Researcher: The target is an mRNA interferase from unclassified Caudoviricetes, possibly one domain of it: MRYKQNVCRGDVFYADLNPVIGSEQGGIRPVLILQNNIGNRFSPTIIVVPLTTKPKKCLPMHHVITKGNYEFLLADSIALVEQIRSIDRSRLKEWIGSLLDKDVERIYTKAIINLASD

The starting minibinder is: LSGLFADLRQRVLGDAPVDEEEYERAERRFRRRIRRLMRRYRRAVRRGDMREAQFYFDLMEDALEDFVRFLRRRFGRQ

A model of the two together, with the target as the first chain:
Amino acid sequence: MRYKQNVCRGDVFYADLNPVIGSEQGGIRPVLILQNNIGNRFSPTIIVVPLTTKPKKCLPMHHVITKGNYEFLLADSIALVEQIRSIDRSRLKEWIGSLLDKDVERIYTKAIINLASD
Amino acid sequence: LSGLFADLRQRVLGDAPVDEEEYERAERRFRRRIRRLMRRYRRAVRRGDMREAQFYFDLMEDALEDFVRFLRRRFGRQ
């Protein structure tokens, strides 16, 4: 698991998100890699979306990831799309699995809707 | 929004040549649809109607998925 040599779009890693301020999601927790693979290969930073297992779905852009599709998940998870962030790649710790393309693309779609201006 | 449609085209079709006039007509149609939904979504959010906001957010997601499917069917054939 932690032996994945390359960080790829769709991967889920544990990442250290500390320090944080206010309502920012912190701690060591799963994050989805959403950056394209050219960026993942060459950039010192990685764009990620945090996952949480004890969520109440509160926002339209939150995406439910169903455990039944993924052995590496302990429970249903929520992608907190509004907390998308760029982190230094050194914050990435252990690789724990990868999402199916359908979930990755739906999370990406929600992210771009959330960021789009009229 | 224009960057969004260009990105989706690249992800689905890559550098494959397409009839640019046909592509642009389709893009304008989907862009207009999504802009209308976005305005309604924003209005629902301003009013605090989160059920209505969820409804329009889901419709925007559906519209983008429809655009991707359209691109695959119309331009992605071999």
């Amino acid at each position: 698991m932690r032996y994945k040599q390359n960080v790829c779009r769709g991967d889920v890693f544990y990442a250290d998100l500390n320090p944080v301020i206010g309502s920012e999601q912190g701690g060591i927790r799963p994050v989805l890699i959403l950056q394209n693979n050219i960026g993942n290969r060459f950039s010192p930073t990685i764009i990620v979306v945090p996952l949480t297992t004890k969520p109440k779905k509160c926002l339209p852009m939150h995406h439910v990831i169903t455990k039944g599709n993924y052995e590496f998940l302990l429970a249903d998870s929520i992608a907190l799309v509004e907390q998308i962030r760029s982190i230094d790649r050194s914050r990435l710790k252990e690789w724990i699995g990868s999402l199916l393309d359908k979930d990755v693309e739906r999370i990406y779609t929600k992210a771009i809707i959330n960021l789009a201006s009229d | 929004l224009s960057g969004l449609f260009a990105d989706l085209r690249q992800r689905v079709l890559g550098d494959a040549p397409v009839d640019e006039e046909e592509y642009e007509r389709a893009e304008r149609r989907f862009r207009r649809r999504i802009r209308r939904l976005m305005r309604r979504y924003r209005r629902a959010v301003r009013r605090g109607d989160m059920r209505e906001a969820q409804f329009y957010f889901d419709l925007m997601e559906d519209a983008l998925e429809d655009f991707v499917r359209f691109l695959r069917r119309r331009f992605g054939r071999q």

Modeller: Every structure and effect on binding here is computed from a predicted interface, not measured.

Researcher: The first design changes the binder's P to D at position 17 and E to Y at 61. How does it fare?

Modeller: It scores below the starting sequence, which remains the parent sequence. The binder's loop residue P17 has no stable target contact, while E61, in helix 3, lies against the target's K110 and I113. Tyrosine removes a negative charge beside that lysine and adds bulk. That may be the cost, but the new complex is too uncertain to tell.

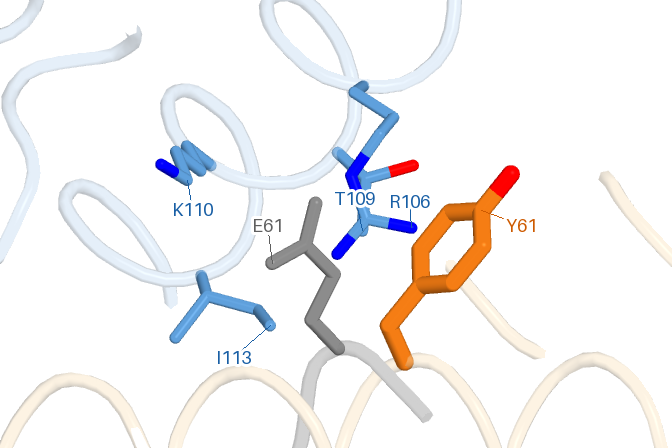
E to Y at binder position 61 near target R106, T109, K110 and I113, with the old side chain gray, the new one orange and target residues blue. The close-ups each come from a single predicted structure, whose polar contacts are dashed; the text counts only contacts that most of the models share.

Researcher: What about L to M at position 4 with E to S at 52?

Modeller: Predicted affinity rises, and this becomes the parent sequence. In helix 1, methionine meets the target's I112 as leucine did, and position 52 makes no lasting contact either way. The binder's L8 and L64 now also reach I112, while its Q54 loses a hydrogen bond to target K57. Fuller burial of hydrophobic I112 may explain the gain, though neither change can be credited alone.

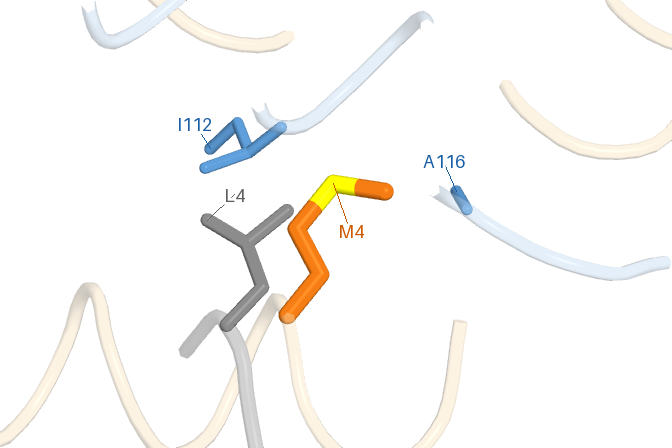
L to M at position 4, with target I112 and A116.

Researcher: R to L at position 11 and Q to N at 54?

Modeller: That scores far below the parent sequence and cannot be placed reliably on the target. R11, in helix 1, forms a salt bridge with target E105 and rests on Y108, despite the like charge of R9 nearby. Q54, in helix 3, touches target P60 and hydrogen-bonds to its backbone. Leucine cannot pair with a glutamate and asparagine has less reach, so either could be responsible.

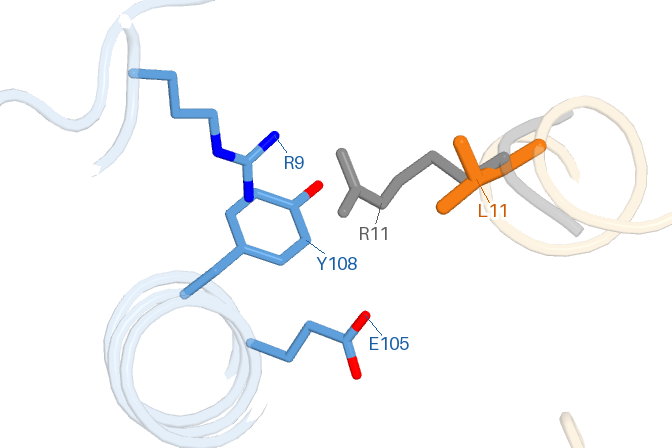
R to L at position 11, with target R9, E105 and Y108.

Researcher: L to I at position 8 and R to K at 11?

Modeller: Predicted affinity holds about level, so the parent sequence stays. Lysine keeps the E105 salt bridge but gives up arginine's contact with Y108, and isoleucine only grazes target I112, which leucine covered better. The binder's D7 also loses its hydrogen bond to Y108. Those contacts seem dispensable here, with the charge pair intact.

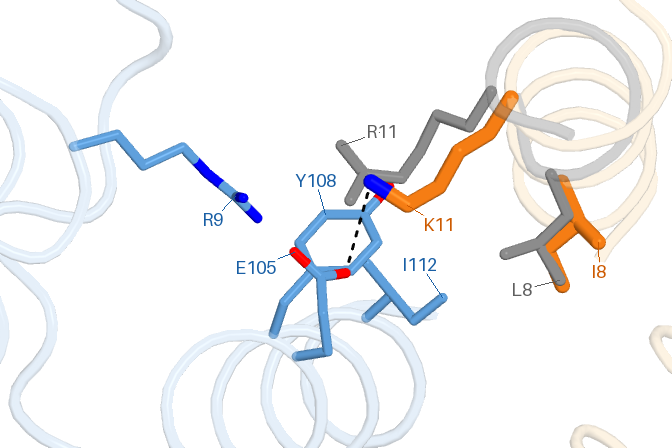
R to K at position 11 and L to I at 8, with target R9, E105, Y108 and I112.

Researcher: M to L at position 4 and F to M at 57?

Modeller: Predicted affinity falls sharply, and the docking becomes uncertain. M4 lies against target I112, while F57, in helix 3, sits among the target's P60, M61, K110 and I113. Leucine at 4 was compatible with the starting interface, so I suspect the loss of the ring. A flexible methionine may fill that largely nonpolar site poorly.

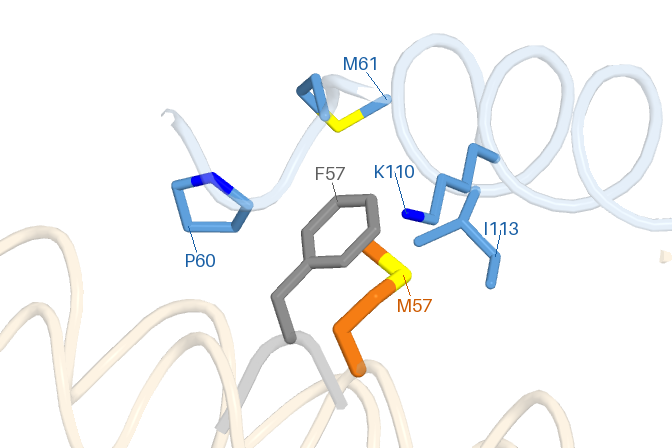
F to M at position 57, with target P60, M61, K110 and I113.

Researcher: L to M at position 8 and R to K at 35?

Modeller: This design scores on a par with the parent sequence, which is retained. Methionine takes over leucine's hydrophobic contact with target I112. In helix 2, lysine merely brushes target D118, as arginine did. Both changes preserve the side chain's character and role.

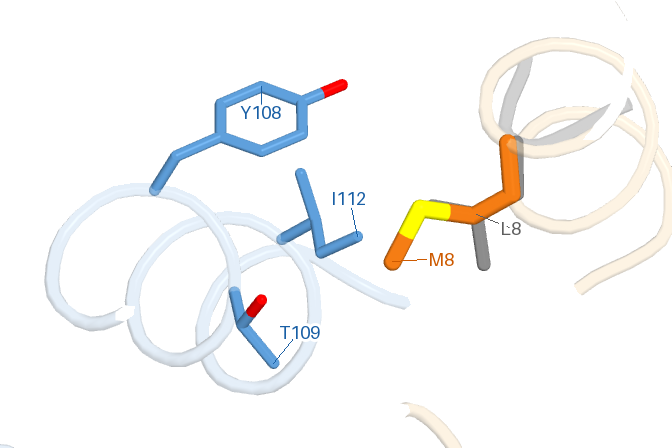
L to M at position 8, with target Y108, T109 and I112.

Researcher: L to M at position 1 and F to Q at 57?

Modeller: It lands far below the parent sequence, with no dependable binding arrangement. L1 hydrogen-bonds to target S117 backbone to backbone, which methionine could in principle do too. The likelier cause is a polar amide replacing the ring that covers target P60, M61 and I113.

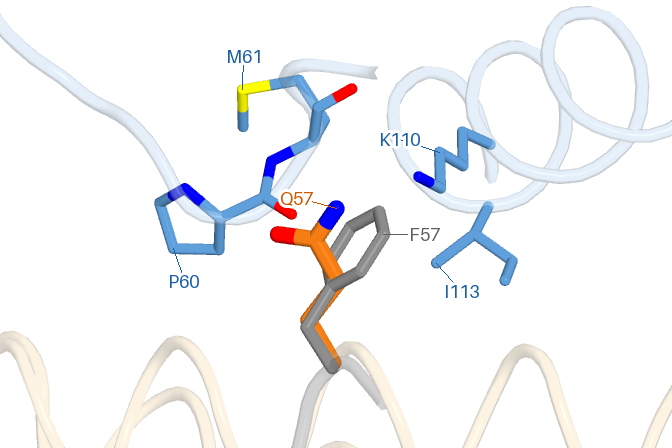
F to Q at position 57, laid onto the parent sequence's pose, with target P60, M61, K110 and I113.

Researcher: R to H at position 11 and R to A at 39?

Modeller: Predicted affinity is essentially unchanged, and neither change is kept. Histidine replaces the salt bridge with a hydrogen bond to target E105, still rests on Y108, and avoids the like-charge pairing with R9. The binder's D7 loses its bond to Y108, and position 39 has no consistent contact before or after. A full positive charge at 11 therefore seems optional.

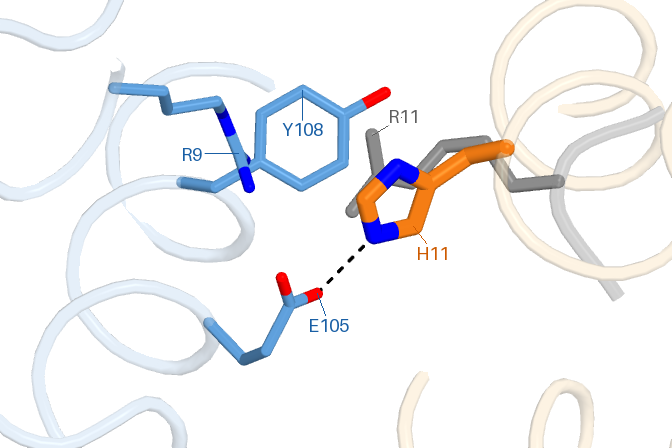
R to H at position 11, with target R9, E105 and Y108.

Researcher: R to N at position 11 and F to R at 57?

Modeller: Predicted affinity falls steeply, leaving the binder's placement unresolved. Asparagine may be too short to span target E105 and Y108 as arginine does. At 57, a positive charge replaces the ring in a mostly nonpolar site beside target K110. Both are plausible costs.

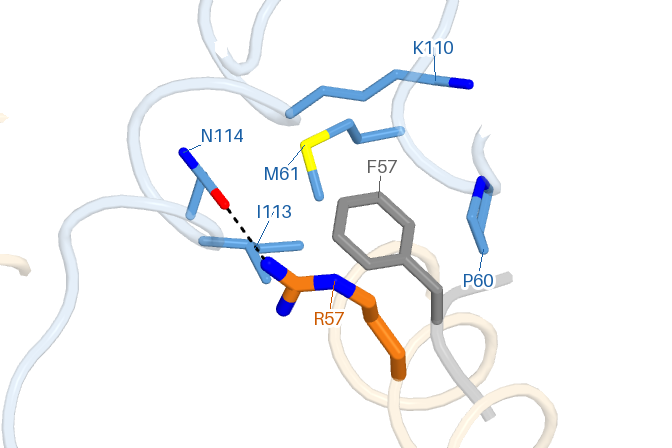
F to R at position 57, with target P60, M61, K110, I113 and N114.

Researcher: M to F at position 38 and M to L at 60?

Modeller: It scores about level, so the parent sequence stands. In helix 2, phenylalanine sits against target I113 and A116, which methionine only skimmed, and leucine at 60 keeps methionine's contact with I113. The binder's E61 gains a salt bridge to K110, while D7 loses its bond to Y108. This patch appears to accept different hydrophobic shapes without rewarding extra bulk.

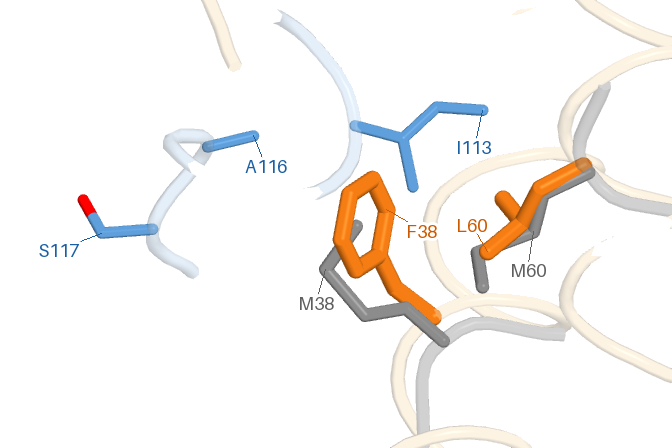
M to F at position 38 and M to L at 60, with target I113, A116 and S117.

Researcher: R to L at position 42 and F to Y at 67?

Modeller: There is little difference in predicted affinity, and both changes are set aside. R42, in helix 2, hydrogen-bonds to the backbone of target A116, whereas leucine leans on D118. Neither ring at 67 engages the target steadily. That hydrogen bond near the end of the target chain looks replaceable.

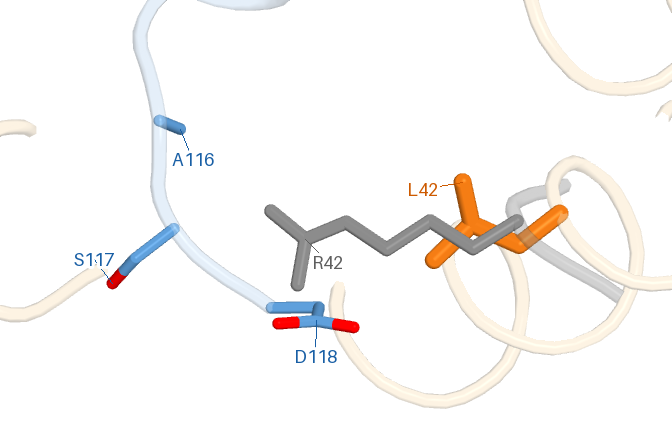
R to L at position 42, with target A116, S117 and D118.

Researcher: Q to V at position 54 and F to V at 57?

Modeller: The pair scores below the parent sequence, and its pose is doubtful. Both original residues touch target P60. Valine's side chain cannot make glutamine's hydrogen bond, and it is much smaller than phenylalanine, so being hydrophobic may not suffice here. Its branching also suits a helix poorly.

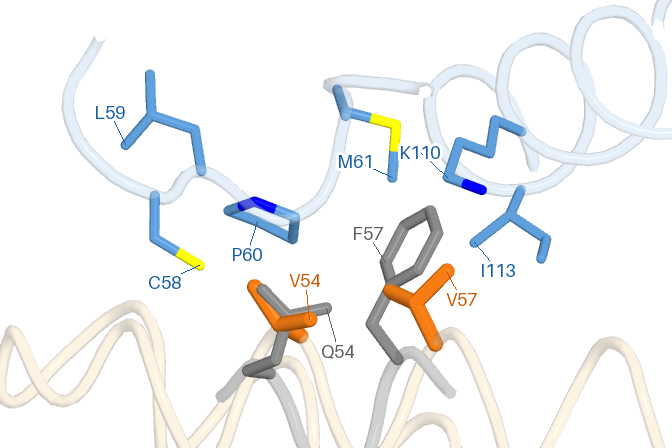
F to V at position 57 and Q to V at 54, with target C58, L59, P60, M61, K110 and I113.

Researcher: R to Y at position 11 and Y to F at 41?

Modeller: Predicted affinity falls, with no trustworthy structure to inspect. Tyrosine at 11 gives up the salt bridge to target E105 and may fit less well than the smaller histidine. Y41, in helix 2, lies against target P60, and phenylalanine keeps the ring but lacks the hydroxyl. The two effects cannot be separated.

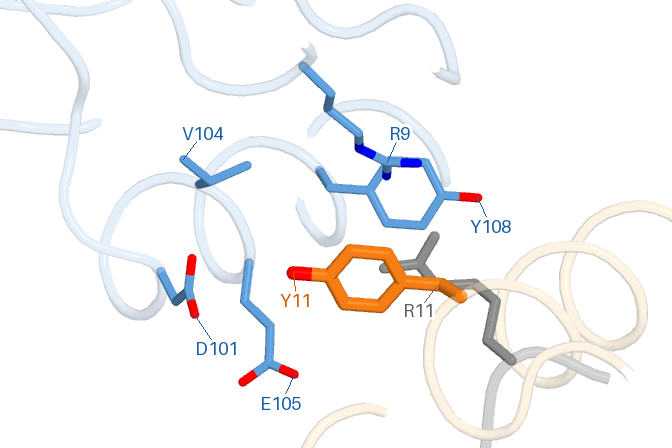
R to Y at position 11, with target R9, D101, V104, E105 and Y108.

Researcher: R to Y at position 35 and M to T at 38?

Modeller: This one scores below the parent sequence. Tyrosine, like arginine, just reaches target D118, but threonine loses methionine's light contact with I113 and A116. The binder's R42 gains a hydrogen bond to the D118 backbone, while D7, Q54 and E61 lose their polar links to target Y108, P60 and R106 respectively. A small polar residue at 38 may loosen the fit more widely.

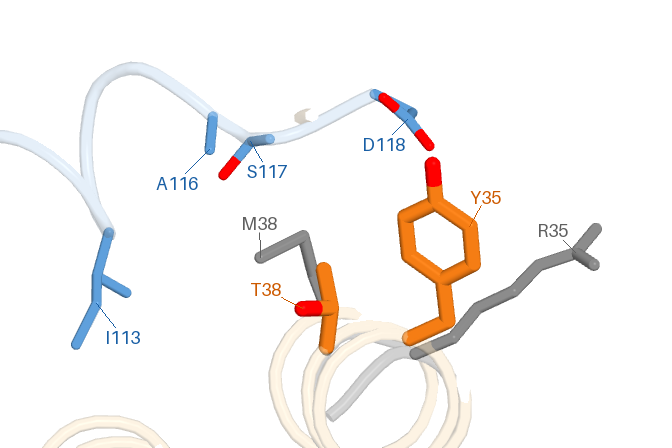
M to T at position 38 and R to Y at 35, with target I113, A116, S117 and D118.

Researcher: R to Q at position 11 and Y to I at 41?

Modeller: Predicted affinity falls a long way, and the prediction gives no clear docking. Glutamine cannot form arginine's salt bridge with target E105, and isoleucine lacks the flat ring that tyrosine sets against P60. Since histidine is tolerated at 11, lost charge alone is an unlikely explanation.

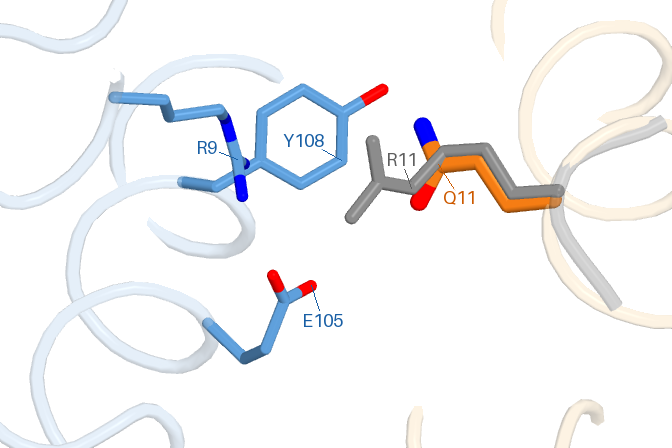
R to Q at position 11, laid onto the parent sequence's pose, with target R9, E105 and Y108.

Researcher: M to L at position 4 and F to L at 5?

Modeller: It scores far above the parent sequence and replaces it. The binder shifts, and position 4 moves from target I112 into a hydrophobic site formed by I47, Y108 and L115. L5 lightly touches I112 and A116, where F5 had no stable contact. The binder's D7 gains a hydrogen bond to N36, L8 a backbone hydrogen bond to Y108, and F30 a contact with A116. In exchange, M50 leaves P60, Q54 loses its hydrogen bond there, and E61 leaves K110. The starting sequence also has L4, without this contact pattern, so the smaller residue at 5 may let helix 1 reseat, though that change is never tested alone.

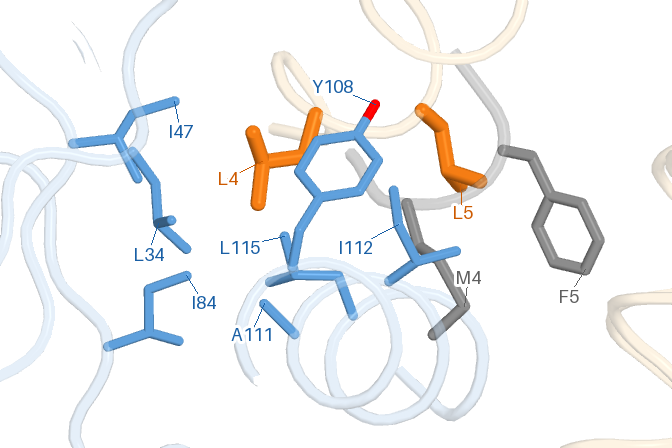
M to L at position 4 and F to L at 5, with the old binder laid onto the new pose and target L34, I47, I84, Y108, A111, I112 and L115.

Researcher: Which design is best overall?

Modeller: That last one, which scores far above the start with a confidently predicted interface. Its net changes are F to L at 5 and E to S at 52: LSGLLADLRQRVLGDAPVDEEEYERAERRFRRRIRRLMRRYRRAVRRGDMRSAQFYFDLMEDALEDFVRFLRRRFGRQ

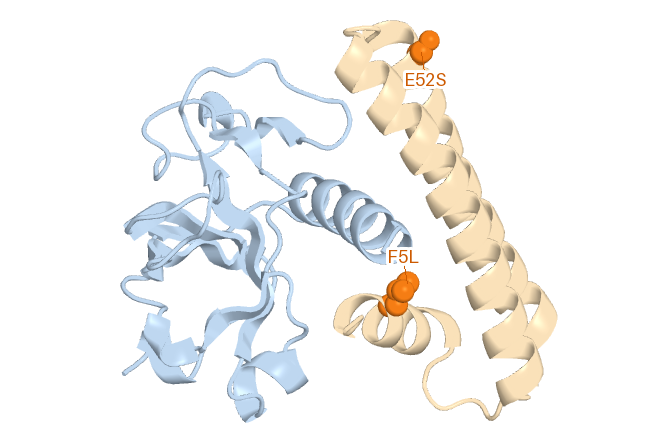
The whole final complex, with the target pale blue, the binder pale orange and side chains that differ from the start as orange spheres.

Researcher: What does this target want from a binder?

Modeller: The predictions favor hydrophobic cover for the target's C-terminal helix and the loop around P60. On the binder, that means leucine at 4, alongside leucine at 5, reaching target I47, Y108 and L115, and nonpolar residues at 8, 38, 60 and 64 around I112 and I113. They favor F57 among P60, M61, K110 and I113, with Y41 and Q54 also against P60.

Polar partners border this core: binder D7 with target R9, N36 and Y108, binder E61 with R106, and position 11 with E105, where arginine, lysine and histidine all serve in the earlier pose.

The predictions argue against replacing F57, shrinking 38 to a polar residue, or putting leucine, asparagine, glutamine or tyrosine at 11. Each of these comes paired with another change, so the blame remains an inference.